# Fitting a helical minibinder to CLPT2

This site on CLPT2, a chloroplast Clp protease subunit from Arabidopsis thaliana, mixes aromatic and aliphatic side chains with a generous supply of lysine and arginine. A binder has to cover the greasy surface while leaving those charges either solvated or paired.

Target sequence: SLPTANPDLVVSDAKKPKWSWRAIKSFAMGELEARKLKYPNTGTEALLMGILIEGTSFTSKFLRANKIMLYKVREETVKLLGKADMYFFSPEHPPLTEDAQRALDSALDQNLKAGGIGEVMPAHILLGIWSEVESPGHKILATLGFTDEKSKELESFASESGFLDE

Starting binder, 68 residues: NKDDTDEDFNKMSIEEKMKVFLEVFERFFKLVYGTDDKEEREEFLEFVKKQLEEYYAKNPDGDPEEEQ

Predicted complex (target, then binder):
Amino acid sequence: SLPTANPDLVVSDAKKPKWSWRAIKSFAMGELEARKLKYPNTGTEALLMGILIEGTSFTSKFLRANKIMLYKVREETVKLLGKADMYFFSPEHPPLTEDAQRALDSALDQNLKAGGIGEVMPAHILLGIWSEVESPGHKILATLGFTDEKSKELESFASESGFLDE
Amino acid sequence: NKDDTDEDFNKMSIEEKMKVFLEVFERFFKLVYGTDDKEEREEFLEFVKKQLEEYYAKNPDGDPEEEQ
């Protein structure tokens, strides 16, 4: 606690928050999409597609309300990364790129900075994707009109007490 | 053969799809928690399995087709 030590109120390296079901499913849908596209890795673009494919989170609705639709993201992904026949190797379980791993790490950090009281949610994943400015997911979002202002809007919602990303 | 077409996954039974998801979820656990503690892993897998069972109970025809 503030004047007294309450371990449950202090963010520590010994305790990690839970990830919400929607965030977990969004990740899985993203990896499956990278596999479907036969890409060698699961990148930030795959995580972005995963959020939209899962489709039930507030975050996915926020993206669609801003005209960032799955079909547009798929088109931009192929424009940016190419089709499967451009890749020599397409593993059954494509590993994360370094920037996708950092995006997930950022999602955790954002939850911890907000006090670590909730679950890590799709909103945190999207904010992590946006923070990786050189990653394909960021570039696709920017191409489709996502901005720092929209990112701050989402962050504001995610910081509200009781936000469940529903 | 997993030559990775939409038709191959979409043709799987719900039981087969659940197995694919659980393999992905196990890797997710290792990636985000940084541990291979058996008890924690089993608790996580039981949680996501229950979520999948509830999802497919509400969607007995399987996953919806592509988003428009």
């Amino acid at each position: 606690s503030l004047p007294t030590a309450n371990p449950d109120l202090v963010v520590s390296d010994a305790k990690k928050p839970k990830w919400s079901w929607r965030a977990i499913k969004s990740f899985a849908m993203g990896e499956l999409e990278a596999r479907k596209l036969k890409y060698p890795n699961t990148g930030t673009e795959a995580l972005l597609m995963g959020i939209l494919i899962e489709g039930t989170s507030f975050t996915s609705k926020f993206l669609r309300a801003n005209k960032i639709m799955l079909y547009k993201v798929r088109e931009e992904t192929v424009k940016l990364l190419g089709k499967a026949d451009m890749y020599f190797f397409s593993p059954e379980h494509p590993p994360l790129t370094e920037d996708a791993q950092r995006a997930l790490d950022s999602a955790l950090d954002q939850n911890l900075k907000a006090g670590g009281i909730g679950e890590v949610m799709p909103a945190h994943i999207l904010l992590g994707i946006w923070s990786e400015v050189e990653s394909p997911g960021h570039k696709i979002l920017a191409t489709l009109g996502f901005t720092d202002e929209k990112s701050k809007e989402l962050e504001s919602f995610a910081s509200e007490s009781g936000f469940l990303d529903e | 053969n997993k030559d990775d077409t939409d038709e191959d996954f979409n043709k799987m039974s719900i039981e087969e799809k659940m197995k694919v998801f659980l393999e992905v979820f196990e890797r997710f656990f290792k990636l985000v928690y940084g541990t291979d503690d058996k008890e924690e892993r089993e608790e996580f897998l039981e949680f996501v399995k229950k979520q999948l069972e509830e999802y497919y109970a509400k969607n007995p025809d399987g996953d919806p087709e592509e988003e428009q």

All structures and binding outcomes here came from a prediction model and were not measured.

## Trial 1

In D4->L/E15->K/F25->A, the main contact at stake was the binder's helix 2 residue F25, which lay against target W21, I24 and A28. Binder D4 grazed target K38, and E15 had no steady partner.

The variant was predicted to bind worse, probably. L4 reached target R35, but A25 held no contact. Removing the ring may have left a gap that this pose did not fill.

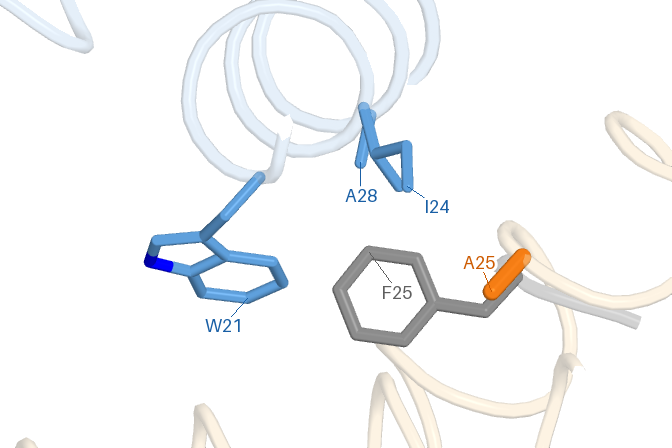
F25->A beside target W21, I24 and A28, with the old side chain gray, the new one orange and target residues blue. These views use one predicted model apiece and draw its polar contacts as dashes; the text follows the consensus of the predictions, so the two can differ.

## Trial 2

D6->Y/V24->N/F25->Y altered the same ring, the helix 1 salt bridge to target K36, and a valine resting on target F27, A28 and E31.

The model suggested lower affinity. The pose shifted, Y6 took binder F21's place on target A28, M29 and L32, and N24 only brushed target H93. A polar amide plausibly suited the valine's largely hydrophobic seat poorly.

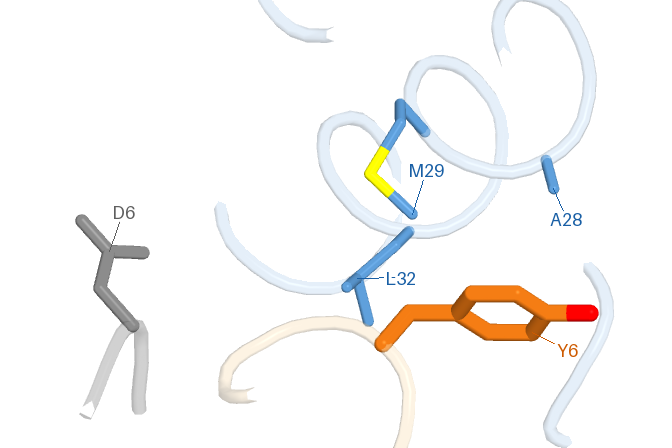
D6->Y near target A28, M29 and L32, with the old binder overlaid on the new pose.

## Trial 3

K2->N/Y55->Q/Q68->F changed peripheral residues: K2 had no steady partner, while Y55 and Q68 skimmed target K25 and Y71, respectively.

The model reported impaired binding. Q55 met target W21, F68 met target I53, and binder F21 lost target L32. These contacts do not clearly explain the decline.

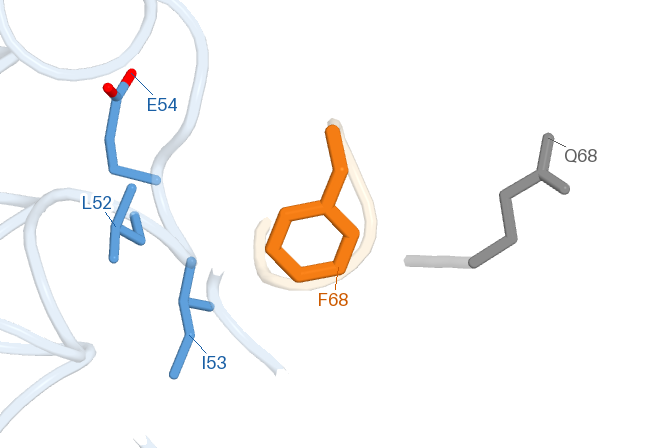
Q68->F near target L52, I53 and E54, with the old binder overlaid on the new pose.

## Trial 4

D6->Y/F44->L replaced the aspartate paired with target K36 and a helix 3 ring touching target I24.

Predicted binding was about equal, and the parent sequence was retained. In a shifted pose, Y6 hydrogen-bonded to target K38 and L44 lay along target K16 and K18. Gains and losses may have cancelled.

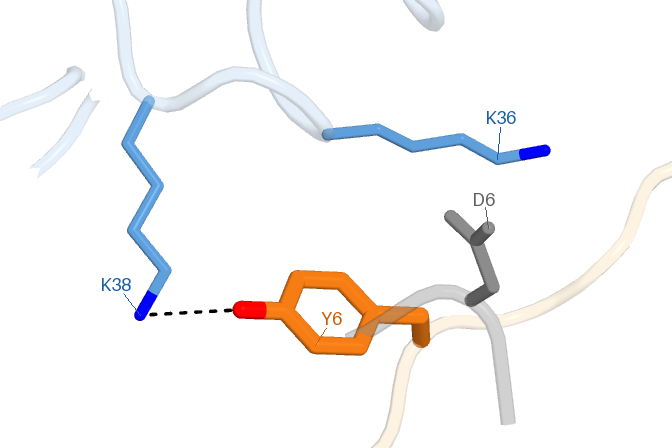
D6->Y beside target K36 and K38.

## Trial 5

F25->A/F28->L/Q51->K removed two helix 2 rings, which together covered target W19, W21, I24, F27 and A28, and changed a helix 3 glutamine lying against target W21.

The model suggested slightly higher affinity, and this became the parent sequence. The binder resettled with A25 on target I24, L28 on target W19 and F27, and K51 still on target W21. Since A25 had touched nothing steadily in trial 1, shrinking both rings perhaps let the helix sit closer.

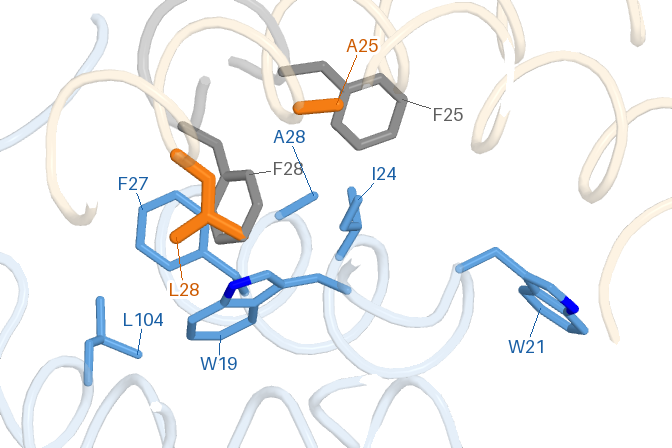
F28->L and F25->A among target W19, W21, I24, F27, A28 and L104.

## Trial 6

F9->V/D63->W/E67->W replaced a helix 1 contact with target M29 and two loop salt bridges, to target K25 and R64.

Modelled binding was severely impaired. The pose moved, V9 and W63 lacked steady partners, and W67 landed on target M29 and L32. That new contact apparently could not repay the loss of a ring and both charge pairs.

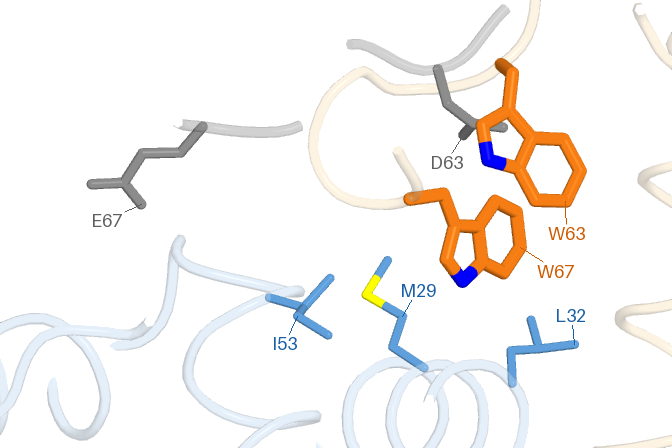
E67->W and D63->W with target M29, L32 and I53, the old binder overlaid on the new pose.

## Trial 7

Before D6->Y/V24->A/F47->N, D6 only grazed target K36, V24 touched target I24, F27 and A28, and helix 3's F47 leaned on target K18 and E119.

The variant was predicted to bind better and became the parent sequence. Y6 contacted target K36 and I53 and hydrogen-bonded to target R74. A24 kept target F27 and A28, and N47 kept target K18. Y6 had appeared in trials 2 and 4 without a gain, so any benefit likely depended on the pose or accompanying mutations.

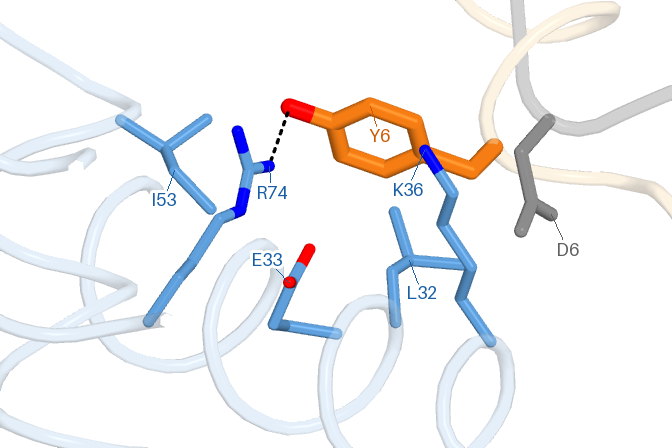
D6->Y among target L32, E33, K36, I53 and R74.

## Trial 8

F21->L/K51->Q trimmed a helix 2 ring spanning target K25, A28 and M29, and restored glutamine beside target W21.

The model put affinity slightly higher, and both mutations were carried forward. L21 retained only target K25, while Q51 hydrogen-bonded to the target backbone at W19 and W21. An amide can both donate and accept such bonds, which may have helped, though neither mutation was tested alone.

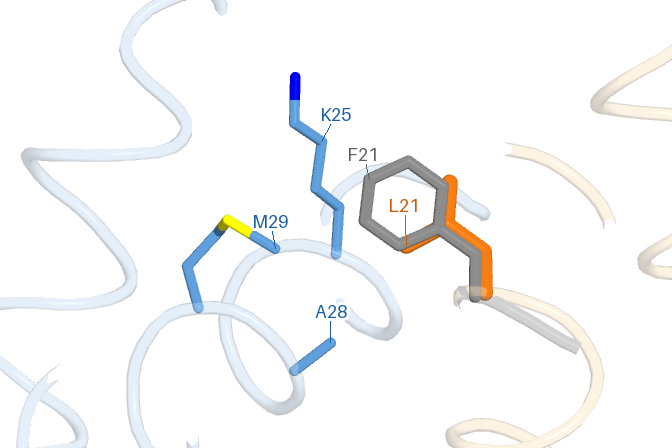
F21->L beside target K25, A28 and M29.

## Trial 9

D4->L changed only an N-terminal loop residue that had no steady target contact.

Computed binding improved slightly, making this the parent sequence. L4 settled on target L32, binder D3 gained a salt bridge to target K38, and Y6 hydrogen-bonded to target K25. Covering the target leucine probably helped anchor the loop.

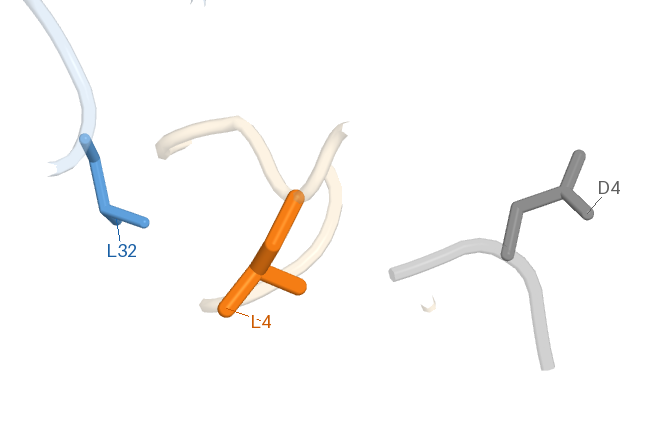
D4->L beside target L32, with the old binder overlaid on the new pose.

## Trial 10

F29->Y added a hydroxyl to the helix 2 ring lying along target K16.

The variant was expected to bind about equally and was not kept. Y29 held the same contact, suggesting that either ring could cover the lysine's aliphatic stem.

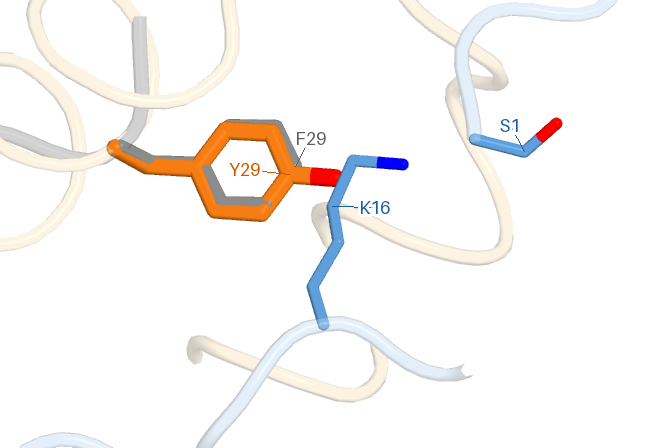
F29->Y near target S1 and K16.

## Trial 11

K2->Q/Q51->V replaced a lysine brushing target R35 and the glutamine bonded to the target backbone.

The model left affinity about where it was, and the parent sequence stood. Q2 contacted target R35, and V51 touched target W21 without the hydrogen bonds. Those bonds were seemingly either dispensable or compensated.

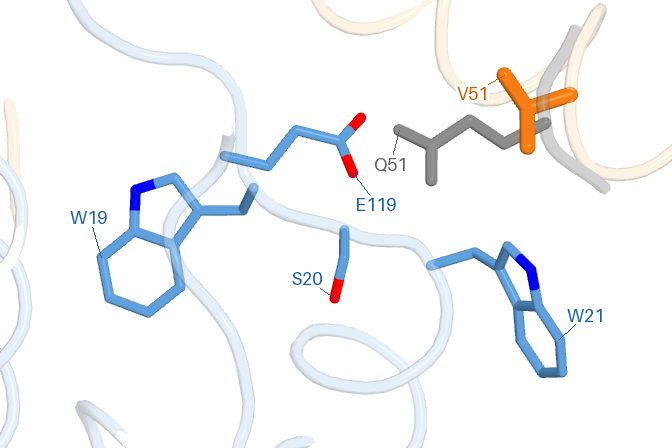
Q51->V among target W19, S20, W21 and E119.

## Trial 12

F29->D/E40->A/E66->Q changed a ring and a helix 3 carboxylate that both engaged target K16, plus a loop glutamate paired with target R74.

The prediction was impaired binding. D29 took over the salt bridge to target K16, A40 scarcely reached it, and Q66 kept target L70 but lost target R74. Reduced packing around the lysine or the missing arginine pair could be responsible.

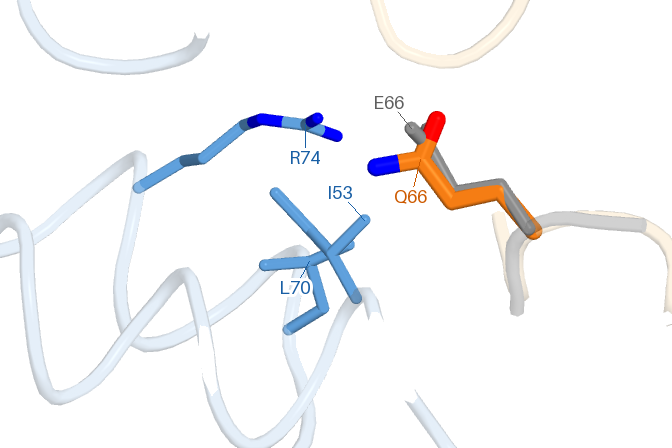
E66->Q beside target I53, L70 and R74.

## Trial 13

Before F9->Y/V32->M/Y33->N, F9 touched target M29, V32 touched target W19, and Y33 hydrogen-bonded to target W19 and the P17 backbone.

Predicted binding was about equal, so the parent sequence remained. Y9 added target K25, M32 extended to target L104, D105 and L108, and N33 hydrogen-bonded to target K16. These contacts may have offset the lost ring at position 33.

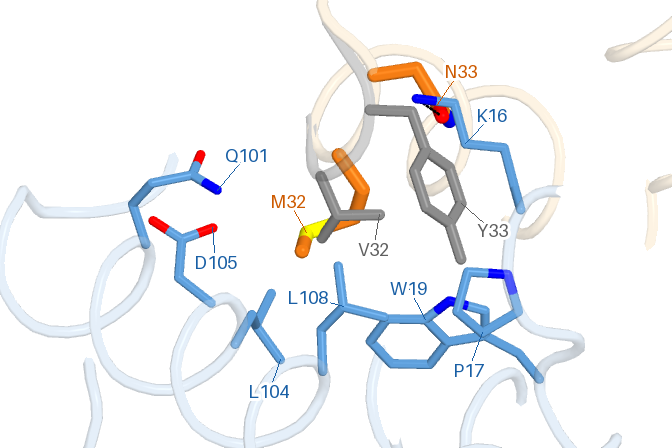
V32->M and Y33->N among target K16, P17, W19, Q101, L104, D105 and L108.

## Trial 14

K2->E/L21->D/E66->I altered the lysine near target R35, the leucine on target K25, and the glutamate paired with target R74.

The model suggested lower affinity, although D21 formed a salt bridge with target K25. E2 remained marginal, and I66 moved to target I53. Desolvating a carboxylate at position 21 may have been costly, and the arginine pair was lost again.

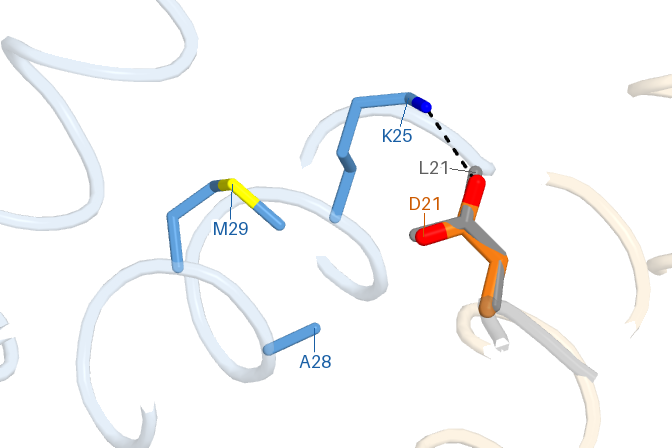
L21->D beside target K25, A28 and M29.

## Trial 15

F9->Y/Y33->Q revisited the ring on target M29 and the tyrosine contacting target K16, P17, W19 and L108.

Modelled binding was essentially unaltered, and the variant was not kept. Y9 again added target K25, and Q33 hydrogen-bonded to target K16. Alongside Y9, an amide thus seemed adequate even without M32.

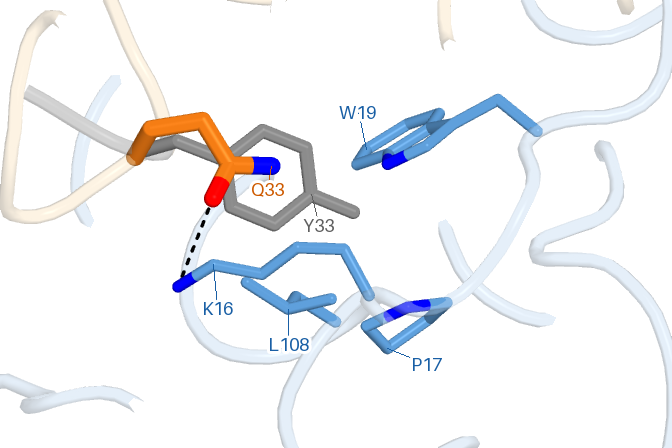
Y33->Q among target K16, P17, W19 and L108.

## What the predictions favor

The best design came from trial 9 and was predicted to bind far better than the start, with a confidently modelled interface. It carried D4->L/D6->Y/F21->L/V24->A/F25->A/F28->L/F47->N.

Final sequence: NKDLTYEDFNKMSIEEKMKVLLEAAERLFKLVYGTDDKEEREEFLENVKKQLEEYYAKNPDGDPEEEQ

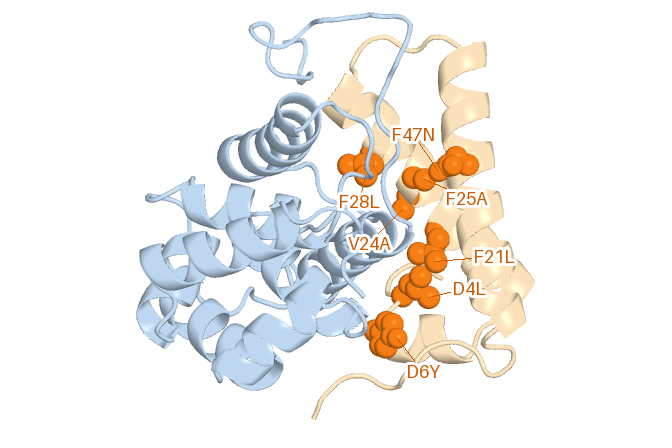
The final complex, with the target pale blue, the binder pale orange and side chains differing from the start as orange spheres.

The predictions favor a compact, nonpolar face on helix 2: alanines at binder positions 24 and 25 and leucine at 28 over target W19, I24, F27 and A28, with leucine at 21 alongside. Binder L4, Y6 and an aromatic residue at 9 extend the cover to target M29, L32 and I53, while helix 3 covers target W21. Acidic residues at binder positions 63, 66 and 67 suit target K25, R74 and R64, respectively. Binder positions 32, 33 and 51 appear more permissive.

Most mutations came in groups, so individual preferences remain inferences. With that caution, the predictions argue against asparagine at binder position 24, aspartate at 21 or 29, and trading the C-terminal salt bridges for hydrophobic bulk.